Antibody Fv design against a Veillonella RecA/RadA recombinase

Target, RecA/RadA recombinase from Veillonella (possibly a single domain of it): MATYVNKGETVTFTATEAVAYGNVVAFATRIGVALENIPAGGSGTVGITGVYEIQAKASDKMAVGDAVYWSKTNKEITITADGNTPAGIAVSDKAAATAGVVAVKIG

Starting Fv, with heavy and light chains each numbered sequentially: VH: EVTLKESGPALVKPTQTLTLTCTFSGFPLEGELSLIGWIRQPPGKALEWLANIWANDKKSYNPSLKNRLTISKDTSKNQVVLTMTNMDPVDTATYYCARERLASFAVWGQGTMVTVSS VL: DIQMTQSPSSLSASVGDRVTITCLASEDILGNLAWYQQKPGKAPKLLIYAASYLQSGVPSRFSGSGSGTDYTLTISSLQPEDFATYYCQQSDPYSWTFGGGTKVEIK

The predicted pose of the binder on its target:
């Protein structure tokens, strides 16, 4: 049995440390993006669907459709799964050895 | 290629209402964090933020100017419109619109100079 | 409302010099700080986002650093095209604030 609540585009997140607007928030098996500044100990809105441009590991090559992961330590998207949080799929190409962002479909 | 262009009157009399249009292309105004902002710069002075509008129609205004500003959009025309009431000579400035990315104004229009004088 | 104090207001330097510009925020801005370059009669150009990330197409002699309330833009070896006015900006999305600017002039 289930009841519709909403489109599932956001969640309320309670931060243990302050989170700036636009920062990636890692959950157990996915990521979100903070839609506002969230103070330590406070609650705020985190986007959990959609496409976001996110800083990517410069050495990694990424192609549309690749599974990508969030490195909390390095604060970047990587193709390396081990030790990182599933982020979604790349929806833009990123050349190897090029600093910049990649578009990620999260959710 | 992402572009923005400001349009509106070059000369406005004191007390009149200024209406500026930002026409943009090369990107869709979509998503929770996608926004366009307005910034002004009086001649020889620093940049001053005026207002933002998000794709979801959320809006924010400079607190010192909020009762004079209205921002709106028409996504079917790729336009954002800023209205500023009760213009004064101190409001003489170059007015820019800009696309935000990554919590920064990544792409700016060329700006439009608005002079407020009798 | 977050105040941004930028210093110095102007400086003179020679080609090849290392140039350092600072911004102090009145409260912790969580690394949400951008740096812009503006030449006379032109729109500002984004150099650095999120305190330390280089915008695409910006030369690597530009770098940003800092955290909390203290942020720095460094030009490692000043070039003729770098004579301009530089602005910092904090990006709380509901109250954006620019610094007063730093004019970099040729000695």
């Amino acid at each position: 049995m289930a009841t519709y609540v909403n489109k599932g585009e956001t969640v309320t997140f309670t931060a243990t440390e302050a989170v700036a607007y636009g920062n990636v928030v890692a959950f157990a098996t996915r990521i979100g993006v903070a839609l506002e500044n969230i103070p330590a100990g406070g609650s705020g809105t985190v986007g959990i669907t959609g496409v976001y441009e996110i800083q990517a590991k410069a050495s990694d090559k990424m192609a549309v459709g690749d599974a990508v992961y969030w490195s909390k330590t390095n604060k970047e998207i990587t193709i390396t799964a081990d030790g990182n949080t599933p982020a979604g799929i790349a929806v833009s190409d990123k050349a190897a050895a090029t600093a910049g962002v990649v578009a990620v479909k999260i959710g | 290629e992402v572009t923005l262009k400001e349009s509106g009157p070059a000369l406005v009399k004191p007390t009149q209402t200024l209406t500026l249009t930002c026409t943009f292309s090369g990107f869709p105004l979509e998503g929770e964090l996608s926004l366009i902002g307005w910034i002004r710069q009086p001649p020889g002075k620093a940049l001053e933020w005026l207002a933002n509008i998000w794709a979801n129609d959320k809006k924010s205004y400079n607190p010192s100017l909020k009762n004079r500003l209205t921002i709106s959009k028409d996504t079917s025309k790729n336009q954002v419109v800023l209205t500023m009431t009760n213009m004064d000579p101190v409001d003489t400035a170059t007015y820019y619109c800009a696309r935000e990315r990554l919590a920064s104004f990544a792409v700016w229009g060329q700006g439009t100079m608005v002079t407020v004088s009798s | 409302d977050i105040q941004m104090t930028q210093s110095p207001s102007s400086l003179s330097a020679s080609v090849g010099d290392r140039v350092t510009i600072t911004c102090l925020a009145s409260e912790d801005i969580l690394g949400n700080l951008a740096w812009y370059q503006q030449k006379p009669g032109k729109a500002p150009k984004l150099l650095i986002y999120a305190a330390s990330y280089l915008q695409s197409g910006v030369p690597s002699r530009f770098s940003g650093s800092g955290s909390g309330t203290d942020y720095t833009l460094t030009i490692s070896s000043l070039q003729p095209e770098d004579f301009a006015t530089y602005y910092c900006q904090q990006s709380d999305p509901y109250s954006w604030t620019f610094g007063g600017g730093t004019k970099v002039e040729i000695k």

Every structure and change in binding described here is predicted, not measured.

Trial 1. With heavy E100M/R101K and light L30Y, predicted affinity falls sharply. In the starting design, heavy Arg101 in CDR-H3 forms a salt bridge with target Glu53, light Leu30 in CDR-L1 rests on target Ala18 and Ala20, and heavy Glu100 has no lasting target contact. The variant cannot be placed reliably on the target, so its new contacts are unknown. The starting design remains the current lead.

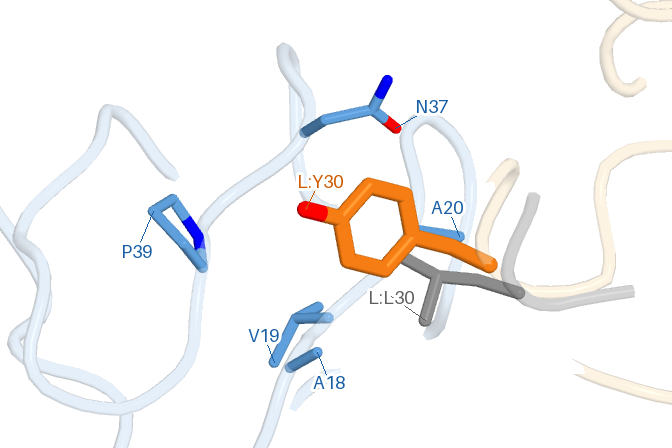
Light L30Y near target Ala18, Ala20 and Asn37, with the old side chain gray, the new one orange and target residues blue. Only one of the repeated predictions is pictured each time, with dashes for its possible hydrogen bonds; the description keeps to bonds found in a majority of the models.

Trial 2. Heavy R101S/L102I with light N32Q is predicted to destabilize the complex. Heavy Ser101 offers target Glu53 a hydrogen bond in place of the salt bridge, which heavy Arg99 takes over. Heavy Ile102 adds packing with target Ile54 and Gln55, and light Gln32 keeps the hydrogen bond to the target Tyr21 backbone. However, heavy Ala103 loses its packing against that tyrosine, and light Tyr49 its hydrogen bond to target Gln55. These losses may outweigh the gains.

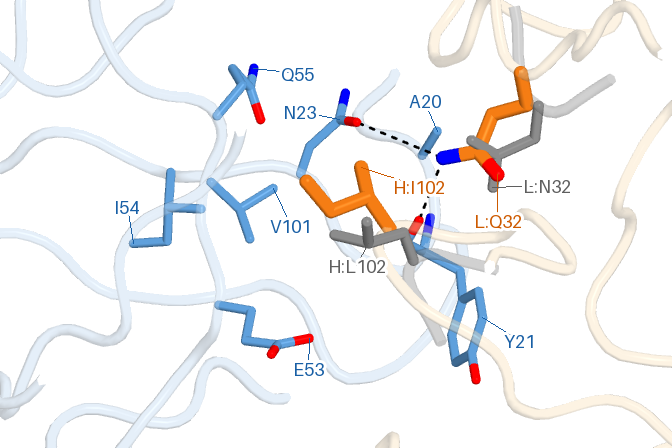
Heavy L102I and light N32Q with target Tyr21, Glu53, Gln55 and Val101.

Trial 3. The single swap heavy E100K makes the modelled interface deteriorate severely. Heavy Glu100 has no persistent contact with the target, yet the lysine variant finds no dependable binding arrangement. Direct contacts do not explain this. The glutamate may support the shape or charge balance of CDR-H3.

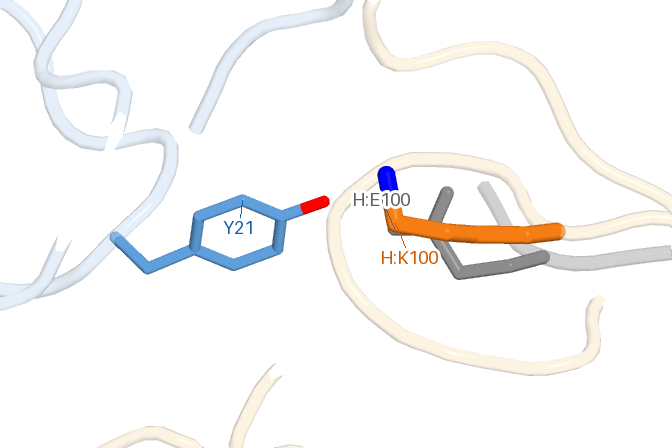
Heavy E100K shown with target Tyr21.

Trial 4. With light D92G in CDR-L3, predicted affinity rises. Light Asp92 only grazes target Asn37, and the glycine only grazes target Tyr21, so no substantial new contact accounts for the gain. Glycine has no side chain and allows unusual backbone angles, which may let the loop settle more comfortably. This variant becomes the current lead.

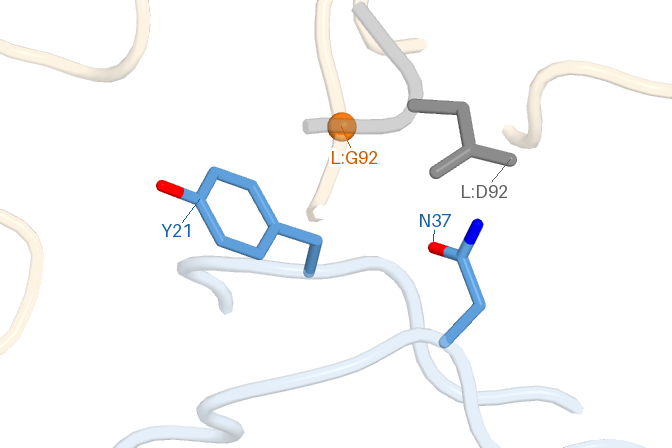
Light D92G alongside target Tyr21 and Asn37.

Trial 5. Heavy R101L is predicted to destabilize the complex. Leucine cannot pair with a carboxylate, and the salt bridge to target Glu53 dwindles to a glancing touch. Neighbouring heavy Leu102 also stops packing against that glutamate. Because the swap comes alone, it suggests that the arginine's charge and reach are useful here.

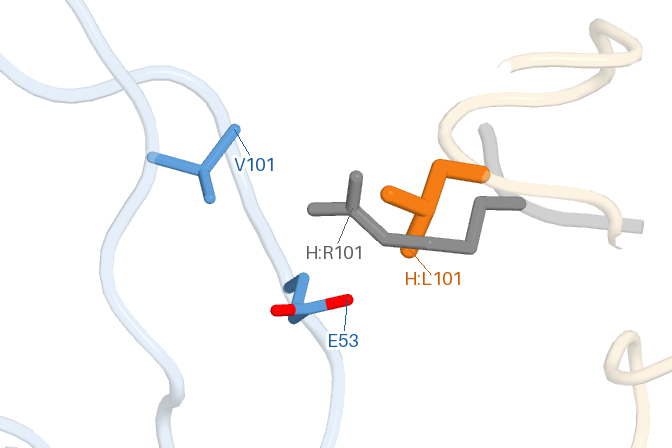
Heavy R101L with target Glu53 and Val101.

Trial 6. Under heavy A103Y and light N32L/G92V, the modelled interface deteriorates greatly. In the current lead, all three positions border target Tyr21: light Asn32 hydrogen-bonds to its backbone, while heavy Ala103 and light Gly92 brush against it. No reliable bound structure emerges for the variant. Leucine's side chain cannot make that hydrogen bond, and the two larger residues may crowd the site, but the effects cannot be separated.

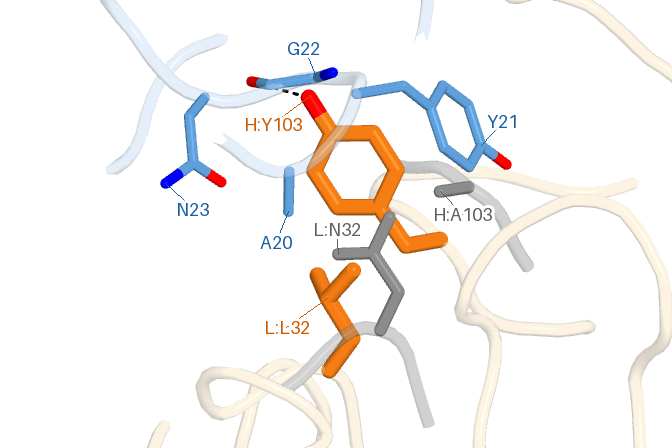
Heavy A103Y and light N32L near target Ala20, Tyr21, Gly22 and Asn23.

Trial 7. For heavy R101K with light L30R/W96L, predicted affinity falls steeply. The swaps shorten the salt-bridge partner of target Glu53, put a charge where light Leu30 lies against target Ala18, Ala20 and Asn37, and remove a ring that skims target Tyr21. The variant's placement is too uncertain to show which change does the damage.

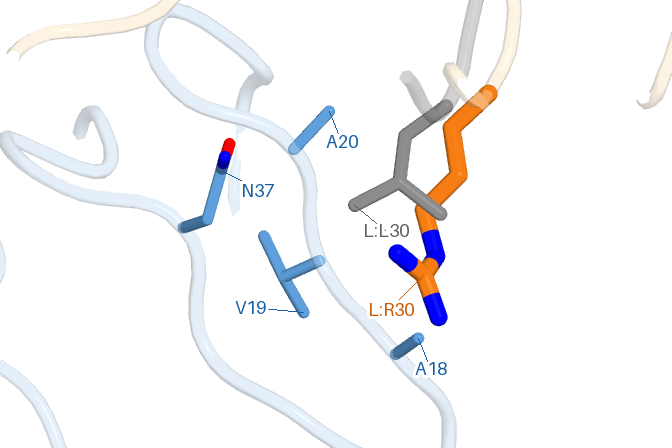
Light L30R beside target Ala18, Val19, Ala20 and Asn37.

Trial 8. Heavy L102M in CDR-H3 is predicted to stabilize the complex. Methionine lies against target Glu53 and Val101, just as leucine does. With the partners unchanged, a plausible reason is that an unbranched, flexible side chain follows this surface more closely while staying nonpolar. The swap joins light D92G in the current lead.

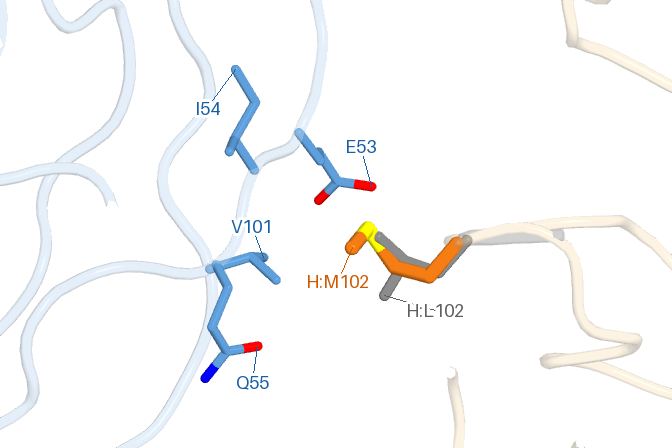
Heavy L102M with target Glu53, Ile54, Gln55 and Val101.

Trial 9. With heavy W54V/A103R and light Y53W, the modelled interface deteriorates sharply. Valine at heavy 54 in CDR-H2 gives up the tryptophan's hydrogen bond to target Tyr21. Heavy Arg103 bonds to the backbone of target Tyr21 and Gly22, but light Asn32 loses its own backbone bond there. Light Trp53 still leans on target Gln55, while light Tyr49 no longer hydrogen-bonds to it. The arginine's new bonds apparently cannot make up for those lost.

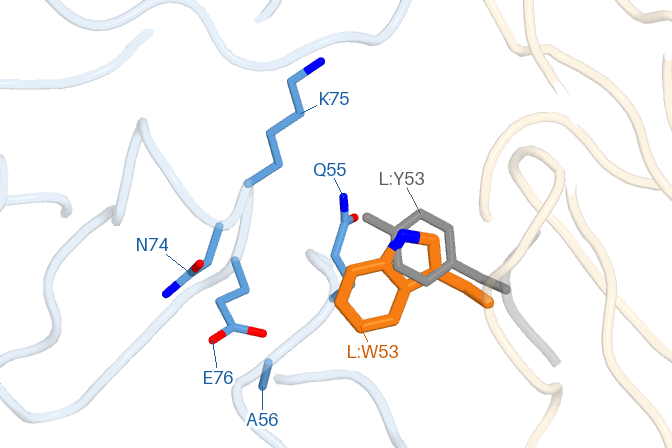
Light Y53W near target Gln55, Asn74 and Lys75.

Trial 10. Light Y53N in CDR-L2 leaves predicted affinity about the same. Asparagine sits against target Gln55 as tyrosine does, suggesting that this contact does not need an aromatic ring. The current lead keeps light Tyr53.

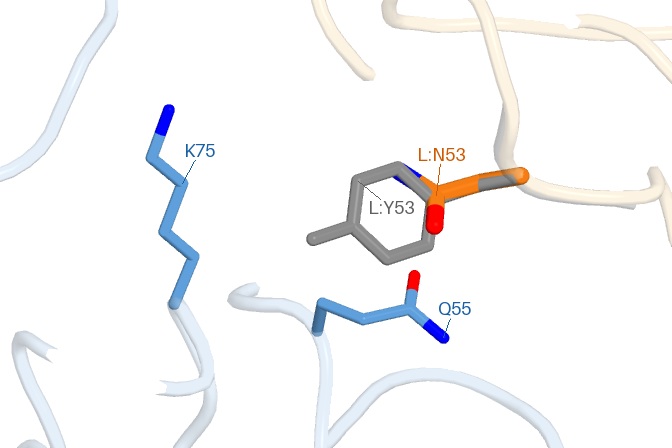
Light Y53N with target Gln55 and Lys75.

Trial 11. Heavy L33M/M102R plus light Y53S is predicted to destabilize the complex severely. Beforehand, heavy Leu33 in CDR-H1 nestles against target Tyr21 and Leu35, heavy Met102 covers target Glu53 and Val101, and light Tyr53 meets target Gln55. The variant has no trustworthy bound orientation. Arginine may suit the nonpolar valine surface poorly despite the nearby glutamate, though either of the other swaps could contribute.

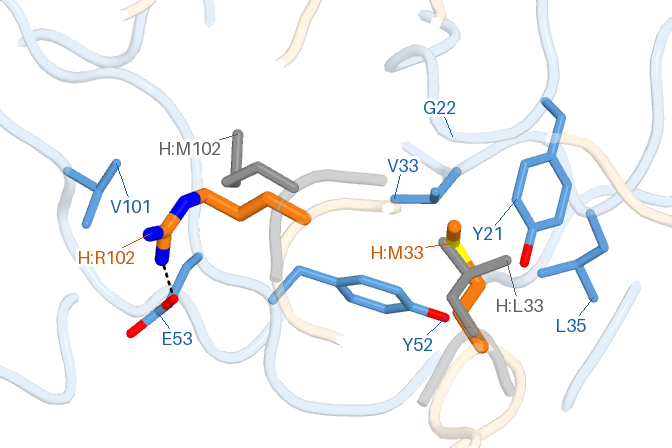
Heavy L33M/M102R with target Tyr21, Leu35, Glu53 and Val101.

Trial 12. When heavy L33I is combined with light Y53V/G92V, predicted affinity falls a long way. The original residues pack against target Tyr21 and Leu35 (heavy 33), rest on target Gln55 (light 53) and just reach target Tyr21 (light 92). All three replacements branch close to the backbone, which could restrict the loops. Without a credible model of the complex, no single swap can be blamed.

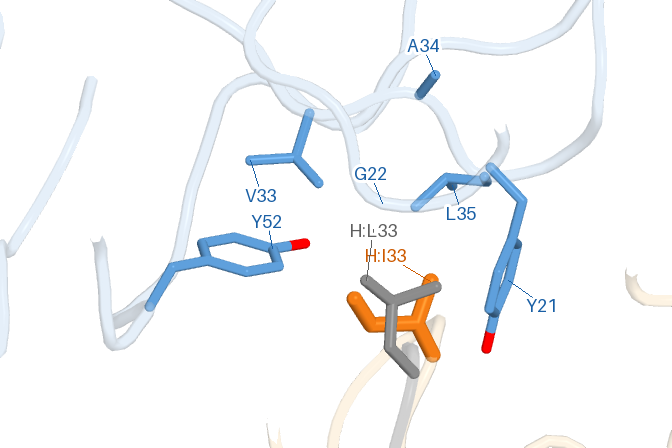
Heavy L33I near target Tyr21, Leu35 and Tyr52.

Trial 13. With heavy L29F/E30D/E32L in CDR-H1, the modelled interface improves. Heavy Glu32 packs against target Leu35 but holds its negative charge close to target Glu9. Leucine keeps the packing and removes the like-charge pairing, a plausible source of the gain. Heavy positions 29 and 30 make no consistent target contact before or after, but may influence loop shape, so the credit belongs to the set. All three swaps enter the current lead.

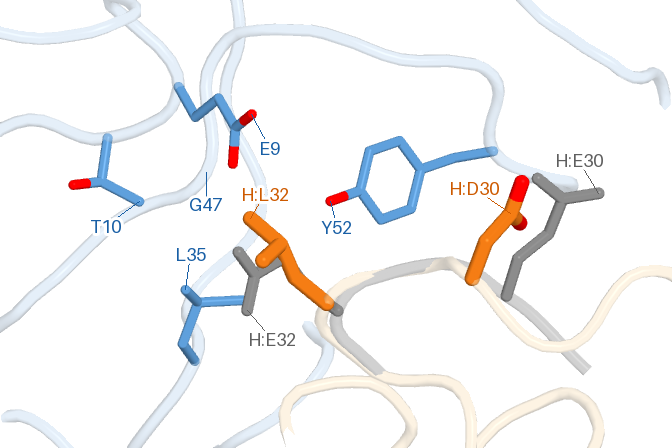
Heavy E30D/E32L with target Glu9, Thr10 and Leu35.

Trial 14. After heavy L32Y, predicted affinity is essentially unchanged. Tyrosine retains the contact with target Leu35, extends over target Glu9 and Thr10, and hydrogen-bonds to the glutamate. Elsewhere, heavy Ala103 loses its packing with target Tyr21, perhaps offsetting those additions. Both uncharged side chains seem acceptable, and the current lead keeps leucine.

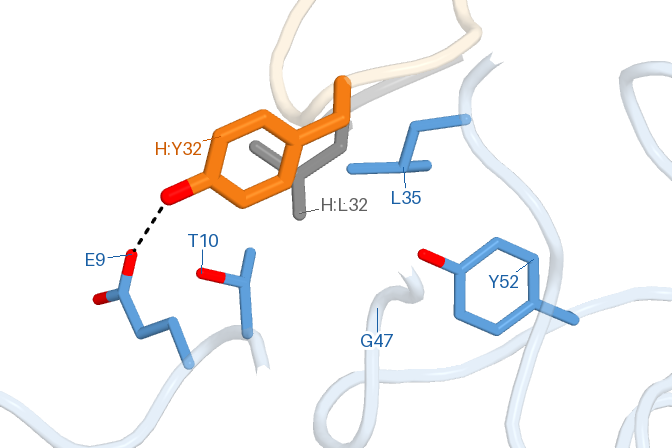
Heavy L32Y beside target Glu9, Thr10 and Leu35.

Trial 15. Heavy L33I, now on its own, leaves the modelled interface about as good as before. Isoleucine stays against target Tyr21 and Tyr52 but loses target Leu35. This tolerance hints that the light swaps mattered more in trial 12, although CDR-H1 has changed since then. Heavy Leu33 stays.

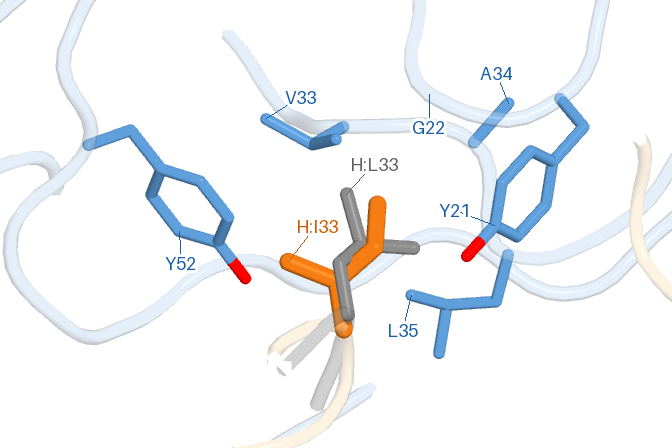
Heavy L33I shown with target Tyr21, Val33, Leu35 and Tyr52.

Trial 16. Light G92K is predicted to destabilize the complex greatly. Where glycine hardly reaches target Tyr21, lysine lies against target Asn37. Meanwhile, light Asn32 loses a hydrogen bond to target Asn23, and light Pro93 loses its packing with target Glu36. Making room for a side chain here seems to disturb more valuable contacts nearby.

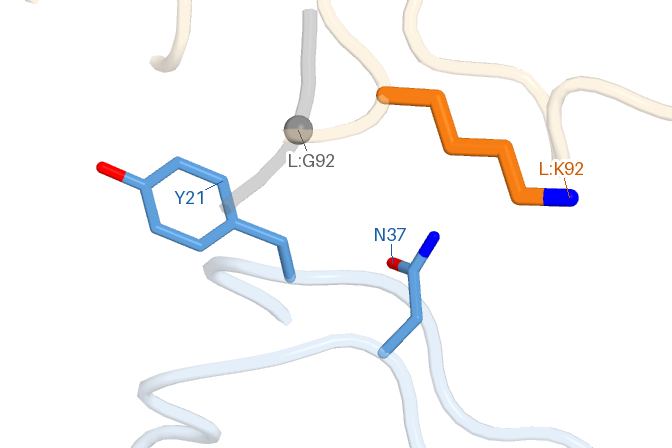
Light G92K with target Tyr21 and Asn37.

Trial 17. With heavy L33G, predicted affinity falls sharply. The leucine's packing against target Tyr21, Leu35 and Tyr52 disappears, as does the bond from light Asn32 to target Asn23. Heavy Leu32 picks up a contact with target Glu9, which does not compensate. Given that isoleucine is tolerated, heavy 33 appears to need nonpolar bulk to cover this hydrophobic patch.

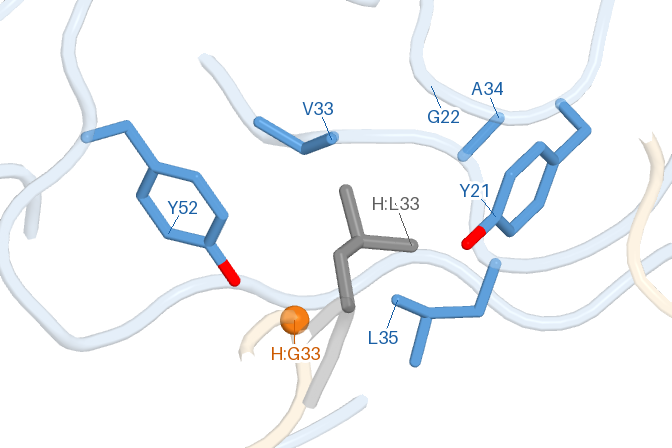
Heavy L33G near target Tyr21, Leu35 and Tyr52.

Trial 18. Light G92D restores the starting residue, and the modelled interface deteriorates. Aspartate replaces glycine's faint touch on target Tyr21 with a hydrogen bond to target Asn37, and heavy Trp54 gains packing against target Tyr21. However, heavy Met102 comes away from target Val101, and light Asn32 again loses its bond to target Asn23. Since both a positive and a negative side chain fare worse, size or backbone freedom probably explains the preference for glycine, which is retained.

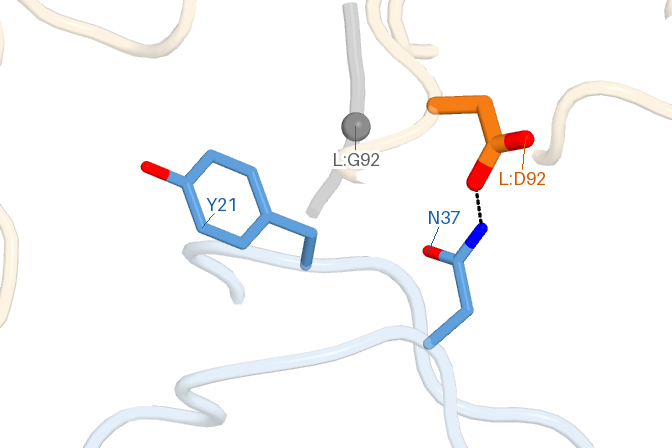
Light G92D alongside target Tyr21 and Asn37.

The best design overall is the lead from trial 13, carrying heavy L29F/E30D/E32L/L102M and light D92G. Its predicted affinity is far above that of the starting design, and its interface is modelled with confidence.

Final sequence: VH: EVTLKESGPALVKPTQTLTLTCTFSGFPFDGLLSLIGWIRQPPGKALEWLANIWANDKKSYNPSLKNRLTISKDTSKNQVVLTMTNMDPVDTATYYCARERMASFAVWGQGTMVTVSS VL: DIQMTQSPSSLSASVGDRVTITCLASEDILGNLAWYQQKPGKAPKLLIYAASYLQSGVPSRFSGSGSGTDYTLTISSLQPEDFATYYCQQSGPYSWTFGGGTKVEIK

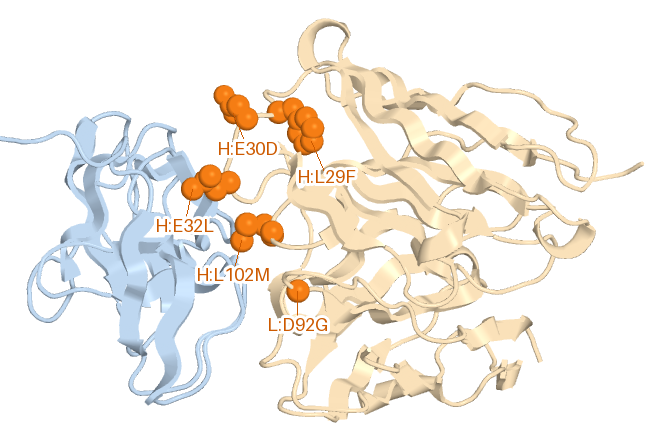
The whole final complex, with the target pale blue, the binder pale orange and side chains that differ from the start as orange spheres.

The predictions favor a binder that surrounds target Tyr21. Heavy 33 needs a sizeable aliphatic side chain, leucine or isoleucine, against target Tyr21 and Tyr52. Heavy Trp54 hydrogen-bonds to target Tyr21, light Asn32 bonds to its backbone and to target Asn23, and heavy Ala103 and light Pro93 pack around it. Nearby, light Leu30 covers target Ala18 and Ala20. These last five binder residues are never swapped alone, so their individual importance is less certain.

At target Glu53, the models prefer arginine at heavy 101 for the salt bridge and a flexible methionine at heavy 102, which also covers target Val101. Target Gln55 takes a hydrogen bond from light Tyr49 and accepts either tyrosine or asparagine at light 53. Near target Glu9 and Leu35, an uncharged leucine or tyrosine suits heavy 32.

The predictions also favor keeping glycine at light 92 and glutamate at heavy 100, although neither makes much contact with the target. They argue against adding a side chain at light 92, reversing the charge at heavy 100, making heavy 101 nonpolar or emptying heavy 33, and probably against an acid at heavy 32.